# A nanobody at the helix, loop and strand of a thioredoxin family protein

A phenylalanine projects from a helix of the target, a thioredoxin family protein from Thermodesulfobacteriota. Beyond it, the chain turns through a polar loop into a strand, completing the site that this nanobody faces.

Target sequence: MKIEVLGSGCKKCEELYENTKTALFELQKDIILEKISDVNYIAKMGVFMTPALVINGNVVSVGKSLSKDEIKTKILEYSKNE

Starting nanobody: QVQLVESGGGLVRPGGSLRLSCAASGSTSDIYAMGWYRQAPGKQRELVARIFELGETNYADSVKGRFTISRDNAKNAVYLQMNSLKPEDTAVYYCNARAYVGGTVEYWGQGTQVTVSS

In silico complex, binder last:
Amino acid sequence: MKIEVLGSGCKKCEELYENTKTALFELQKDIILEKISDVNYIAKMGVFMTPALVINGNVVSVGKSLSKDEIKTKILEYSKNE
Amino acid sequence: QVQLVESGGGLVRPGGSLRLSCAASGSTSDIYAMGWYRQAPGKQRELVARIFELGETNYADSVKGRFTISRDNAKNAVYLQMNSLKPEDTAVYYCNARAYVGGTVEYWGQGTQVTVSS
């Protein structure tokens, strides 16, 4: 499983990143994290408002700093669809 | 920057035991998992065991029940207790650490040879 946090340099962007990192620490699963600031990559993903959370290539949130618990819920939902 | 130093490899007869150690030094605060991989000649490197920051463990099916990964309370070192060793366990064993520094970053040790031979 791979998680991408799209966007940087804004308050919500850094909050989403920190909340994602905390969620991943607590899940204790083999999950790869990427922090993406490349605007061309972000646009190619169809994201026009940062931050965004992407799970296994699927955009699951846009323009929002999710809480760690919301992020855990999203991750576990995608893990069940394996 | 993280440095990993392995020890405890060697030659042992089938059915024997070895204990591998790996010490981490440097910027260790962002490490979320440490573990062991192995690579036999002509084969791909494979995960043997991993331990997460809060204590969850993963094992390869081929070593379950024979190998136990543990860490000390300071979380700067991990150990692999290898029991009931078989010739097919012969490989170079590598310590690995994973950290969230921006994204996922991996660190590798130099490797220690384990040889199981009659």

All structures here are computer models, and every effect on binding is predicted from them rather than measured. Numbering is sequential along each chain, not by antibody convention, making that phenylalanine Phe25.

## Around the helix

The first mutant, Glu53Arg, replaces a CDR2 glutamate that rests against target Phe25. With this swap, the target is predicted to be held more tightly. Arginine keeps the same contact, so the contacts alone do not explain the gain, though a positive charge may better suit a helix bearing Glu26. This becomes the running best.

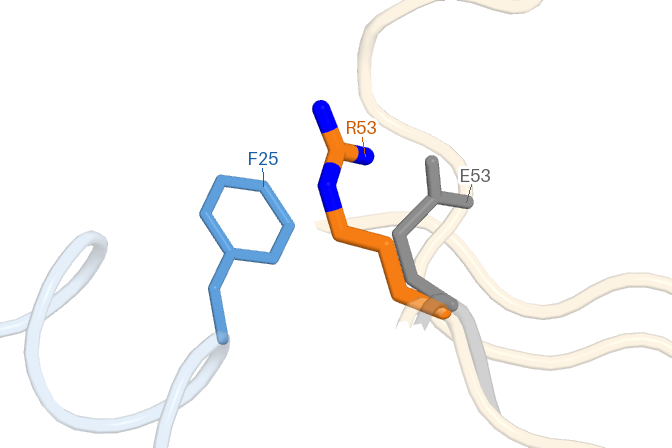
Glu53Arg beside target Phe25, with the old side chain gray, the new one orange and the target blue. Each close-up shows one of several predicted models, with close polar atoms joined by dashes; the text follows the consensus of the predictions, so the two can differ.

Ile31Val shortens a CDR1 side chain that only grazes target Phe25. The predicted outcome for engagement is essentially no change. Valine grazes the ring too, suggesting that the missing methyl group contributes little. Ile31 stays.

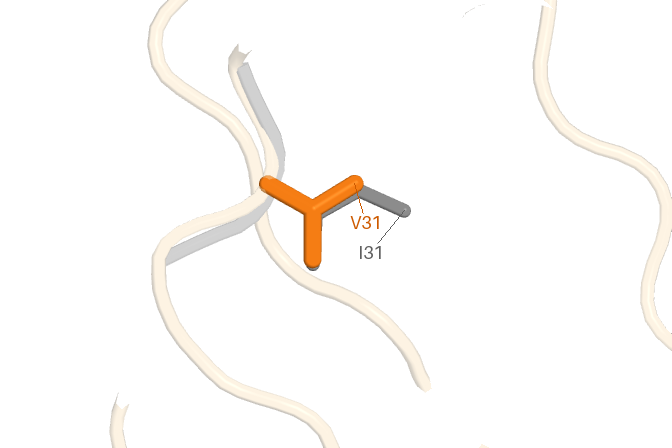
Ile31Val, with no target residue near enough to draw.

Ile31Leu revisits that position alongside Phe52Arg, which replaces a ring lying against target Gln28, Lys29 and Asp30. This mutant is expected to bind far worse and is dropped. It cannot be placed reliably on the target. Losing a flat surface against the loop is a plausible cause, but neither swap is tested alone.

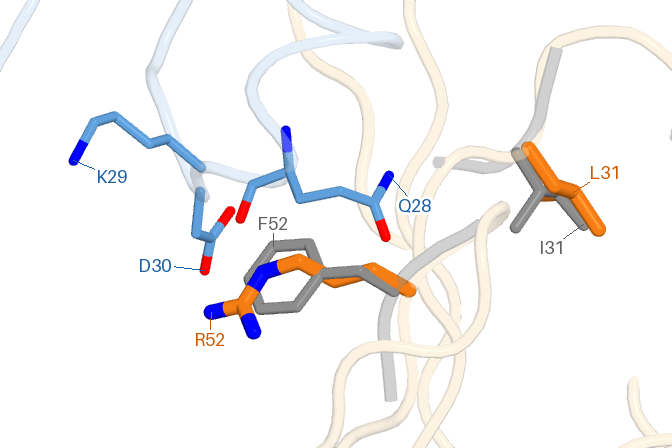
Phe52Arg and Ile31Leu, with target Gln28, Lys29 and Asp30.

## The charged contacts

Asp30Ala and Arg98His alter the binder's side of two salt bridges: binder Asp30 with target Lys21, and binder Arg98 with the target's own Asp30. So altered, the nanobody is predicted to bind far less readily, and both swaps are discarded. No dependable bound arrangement emerges. Alanine is uncharged and histidine mostly neutral, so both bridges are probably lost, though their separate worth is unknown.

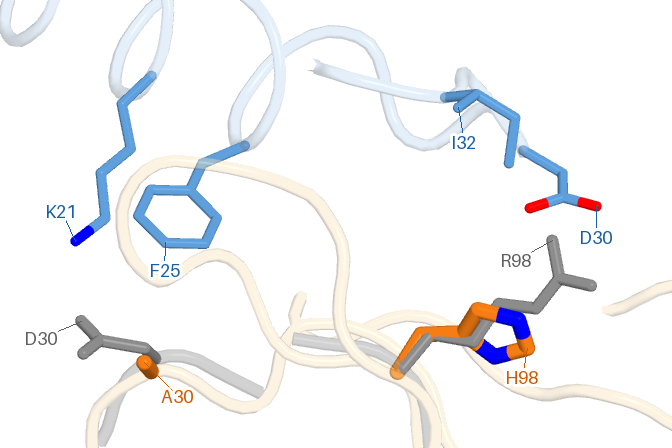
Arg98His and Asp30Ala laid onto the earlier pose, with target Lys21, Phe25, Asp30 and Ile32.

Arg50Lys changes another salt-bridge partner of target Asp30, while Gly55Asp adds a side chain where the binder's backbone hydrogen-bonds to target Gln28. For this pair, the computed binding verdict is favorable, and both join the running best. Lysine keeps the bridge and aspartate keeps the backbone bond. That may be why they are tolerated, but it does not explain the gain or assign it to either.

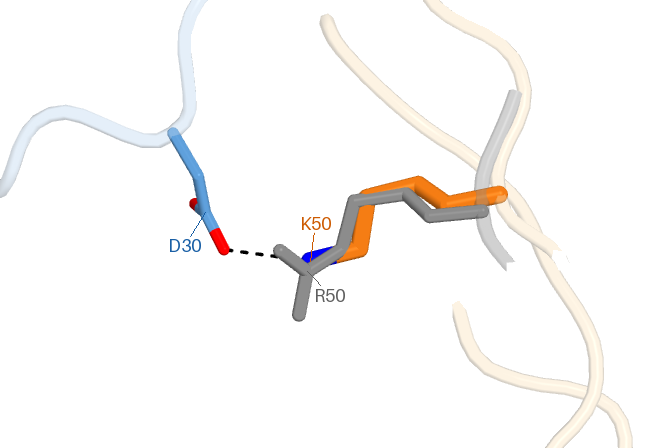
Arg50Lys with target Asp30.

## The aromatic contacts and CDR3

Tyr32Lys replaces a ring that lies against target Phe25 and Asp30 and hydrogen-bonds to the latter. Its companion, Gly102Arg, replaces a glycine whose backbone bonds to target Tyr17. Should both be adopted, the target is expected to be held far more weakly, so neither is kept. The model finds no convincing placement; lost aromatic packing, crowding by arginine or both could be responsible.

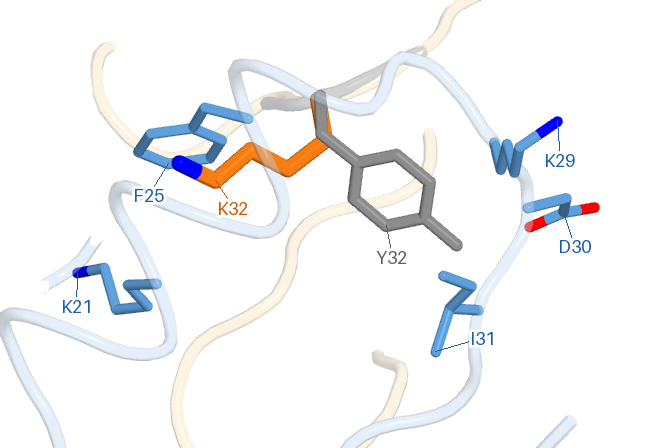
Tyr32Lys laid onto the earlier pose, with target Lys21, Phe25, Lys29, Asp30 and Ile31.

Tyr100Arg changes a CDR3 residue that nestles among target Lys21, Leu24, Phe25 and Leu33 and hydrogen-bonds to the backbone of target Ile31. The predicted outcome is a large loss of engagement, with no trustworthy pose. Tyrosine probably suits this niche by pairing a ring for the nonpolar walls with a hydroxyl for the backbone, a combination that flexible, charged arginine imitates poorly. Tyr100 stays.

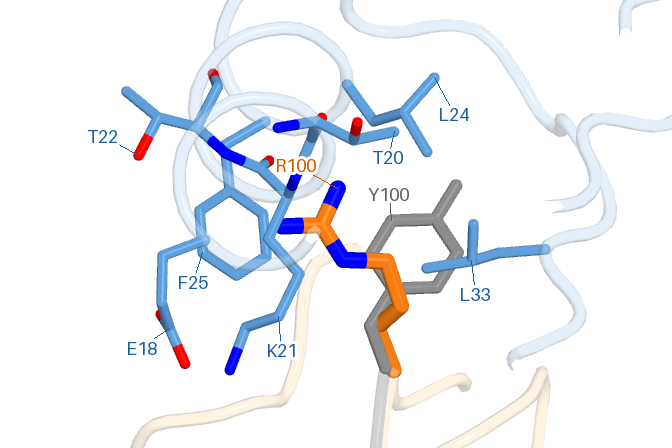
Tyr100Arg laid onto the earlier pose, with target residues including Lys21, Leu24, Phe25 and Leu33.

Tyr32Phe removes the hydroxyl from the ring beside target Phe25 and Asp30, and Gly102Pro stiffens the backbone beside target Tyr17. In the model, this mutant binds about as well as the running best, which stands. Phenylalanine keeps the Phe25 contact but loses those with target Asp30. Proline preserves the backbone bond and adds packing against target Tyr17 and Lys35. The effects may cancel, or each may be small.

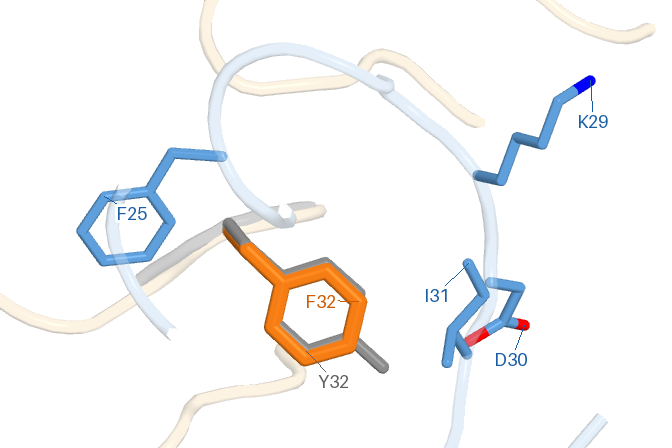
Tyr32Phe with target Phe25, Lys29, Asp30 and Ile31.

Glu106Gln neutralizes a CDR3 residue with no lasting target contact. Carrying it, the nanobody is predicted to bind much as before. Glutamine finds no partner either, so this charge seems unimportant to recognition. The swap is left behind.

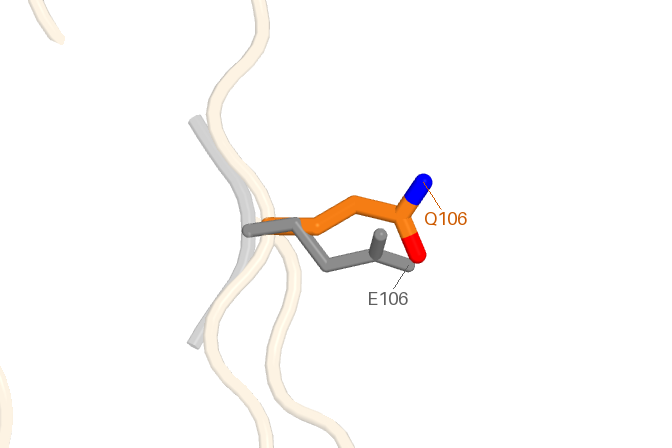
Glu106Gln, with no target residue within drawing range.

Val101Lys alters a residue that brushes target Tyr17, and Gly103Val one that skims target Leu33, Glu34 and Lys35. Here the computed binding verdict is neutral, and neither is kept. Lys101 still only brushes Tyr17, Val103 settles against Glu34, and binder Gly102 gains a backbone-to-backbone hydrogen bond with Lys35. Added contacts need not improve a design, perhaps because these polar groups are equally well served by water.

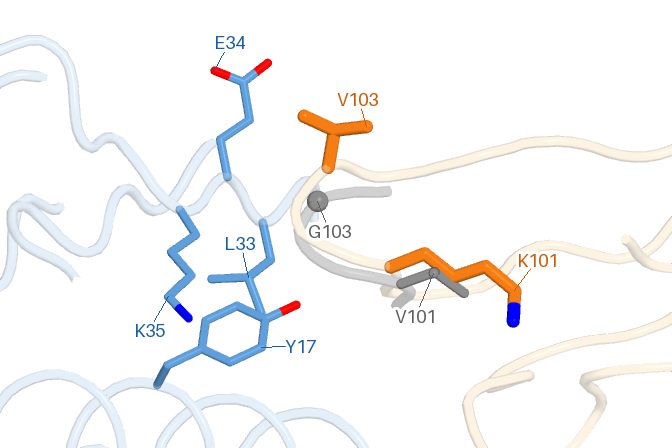
Gly103Val and Val101Lys with target Tyr17, Leu33, Glu34 and Lys35.

## The target loop and the margins

Glu56Lys reverses the charge of a residue that leans on target Gln28 and bonds to it through the backbone; Thr57Ile changes a neighbor with no steady contact. With both adopted, the target is predicted to be held more tightly, and they enter the running best. Lys56 retains the Gln28 contacts but sits near the like charge of target Lys29, while Ile57 remains unengaged. These contacts do not explain the improvement, and neither swap can be credited alone.

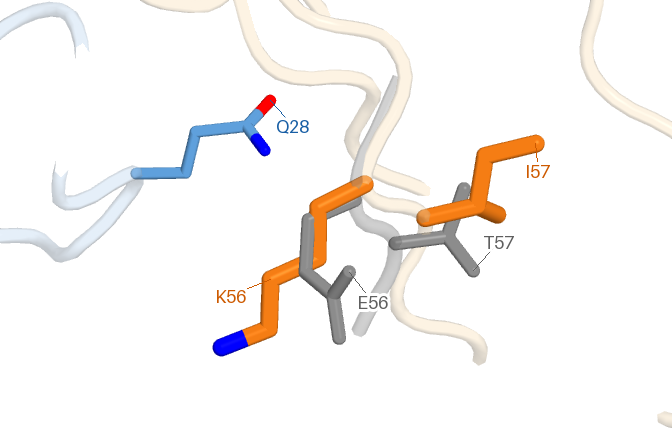
Glu56Lys and Thr57Ile with target Gln28.

Asn58Asp puts a negative charge at a CDR2 position lacking any persistent target partner. The expected outcome is no real change in engagement. Aspartate also stays out of contact, and although binder Lys56 is no longer close to target Lys29, that separation appears to be worth little. Asn58 stays.

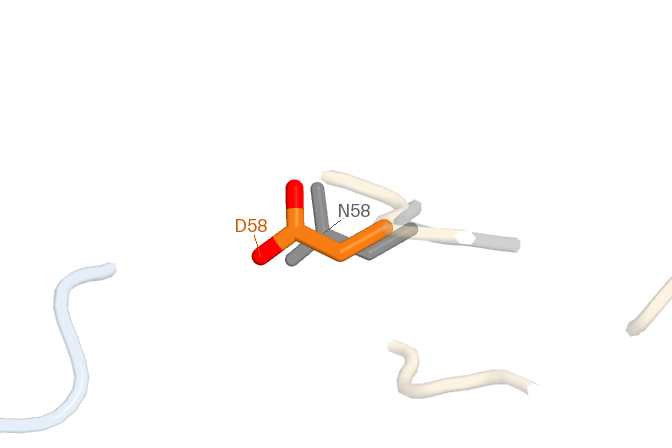
Asn58Asp, with no target residue close enough to show.

Asn58Asp returns at that unengaged position together with Val101Ile, which enlarges the side chain grazing target Tyr17. This mutant is predicted to bind about the same and is not carried forward. The two lysines again separate, and isoleucine touches Tyr17 as lightly as valine does, suggesting that binder position 101 is permissive.

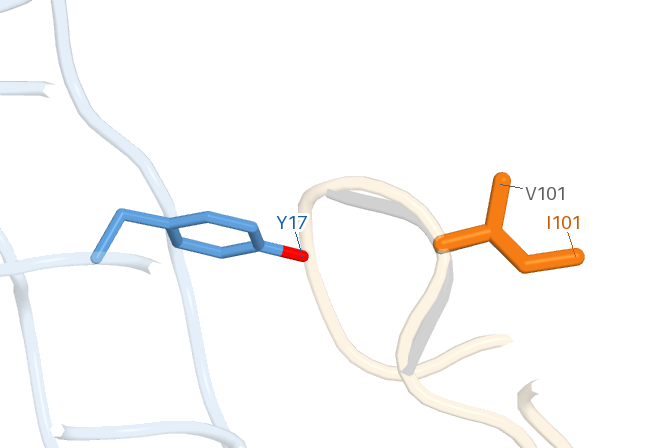
Val101Ile with target Tyr17.

Phe52Pro replaces the ring against target Gln28, Lys29 and Asp30, while Arg98Ser replaces an arginine that rests on that same aspartate and forms a salt bridge with it. Thus modified, the nanobody is expected to bind far less readily, and the pair is dropped. No reliable complex is found. Both swaps probably strip support from the target loop, and proline may also distort CDR2.

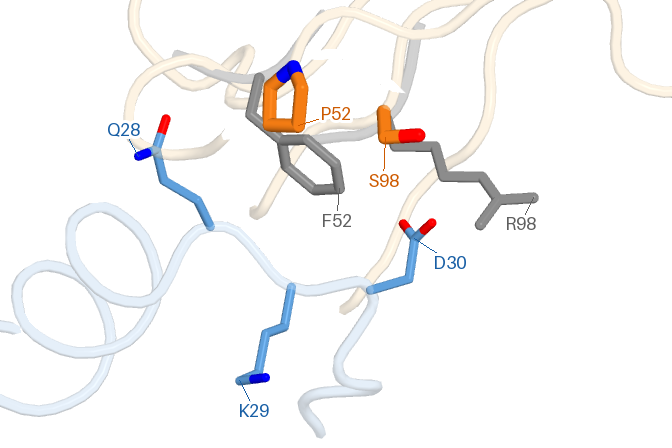
Phe52Pro and Arg98Ser laid onto the earlier pose, with target Gln28, Lys29 and Asp30.

Asp30Ser changes the binder's salt-bridge partner for target Lys21, and Lys56Ala trims the side chain lying against target Gln28. The predicted binding verdict is strongly unfavorable, and the running best stands. The mutant's placement is uncertain. Both mutants lacking binder Asp30 fare badly, which hints that its bridge matters, but each carries a second swap that could be responsible.

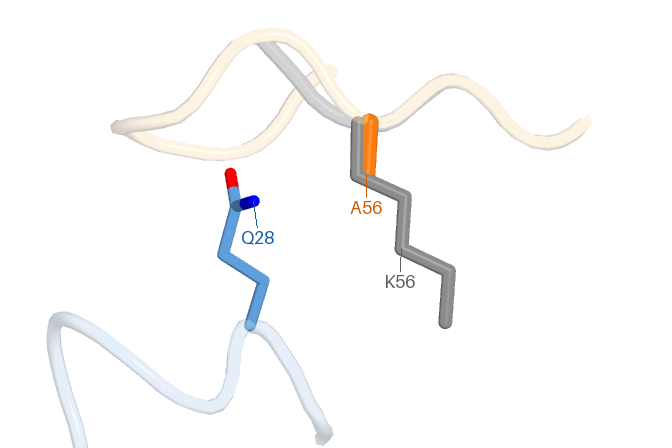
Lys56Ala laid onto the earlier pose, with target Gln28.

## The tip of CDR3

Gly102Gln gives a polar side chain to the position whose backbone bonds to target Tyr17. Should it be adopted, the target is expected to be held more weakly, so glycine stays. Glutamine trades that bond for one to target Lys35. New backbone bonds also link binder Tyr100 to target Lys21, and binder Val101 and Gly103 to target Tyr17. The loop seems to rearrange, perhaps at a cost those bonds do not repay.

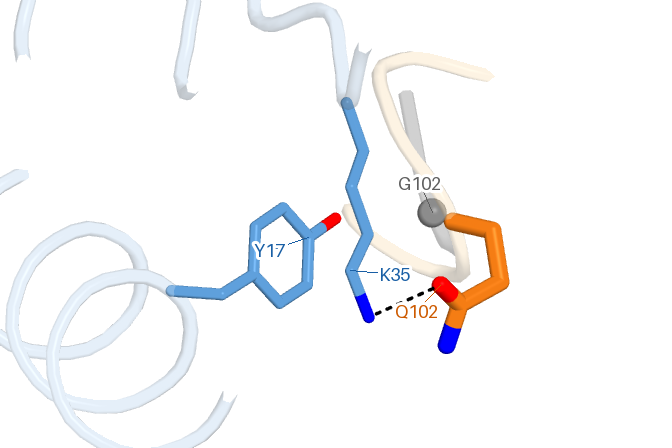
Gly102Gln with target Tyr17 and Lys35.

## The whole interface

The best design overall carries Arg50Lys, Glu53Arg, Gly55Asp, Glu56Lys and Thr57Ile, all in CDR2, and is predicted to bind far better than the starting nanobody.

Final sequence: QVQLVESGGGLVRPGGSLRLSCAASGSTSDIYAMGWYRQAPGKQRELVAKIFRLDKINYADSVKGRFTISRDNAKNAVYLQMNSLKPEDTAVYYCNARAYVGGTVEYWGQGTQVTVSS

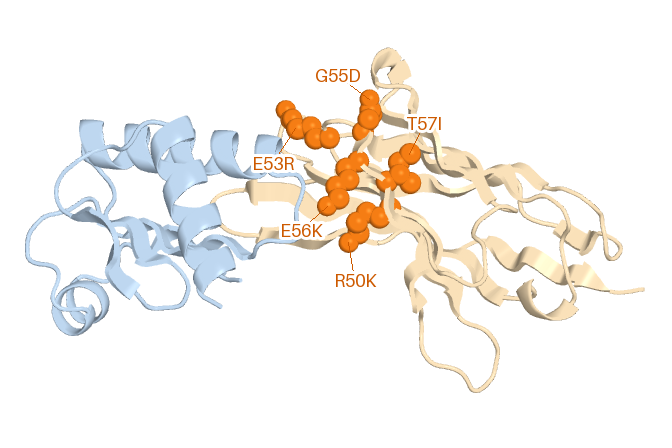
The final complex, with the target pale blue, the binder pale orange and side chains that differ from the start as orange spheres.

The predictions favor aromatic packing flanked by charge pairs. The clearest preference is for binder Tyr100 between the target's helix and strand. Paired swaps also suggest keeping a ring at binder position 32 against target Phe25, and at 52 against the loop. They likewise support an acid at binder position 30 for target Lys21, and positive side chains at 50 and 98 for target Asp30. Arginine is preferred to glutamate at binder position 53.

Backbone bonds complete the modelled interface, joining binder residues 54 to 56 to target Gln28, binder Gly102 to target Tyr17, and the untested binder Thr104 to target Leu33. The predictions disfavor exchanging the contact rings for charged side chains, removing salt-bridge partners, or placing glutamine at binder position 102. Conservative swaps at the binder's peripheral positions 31, 58, 101 and 106 are expected to make little difference.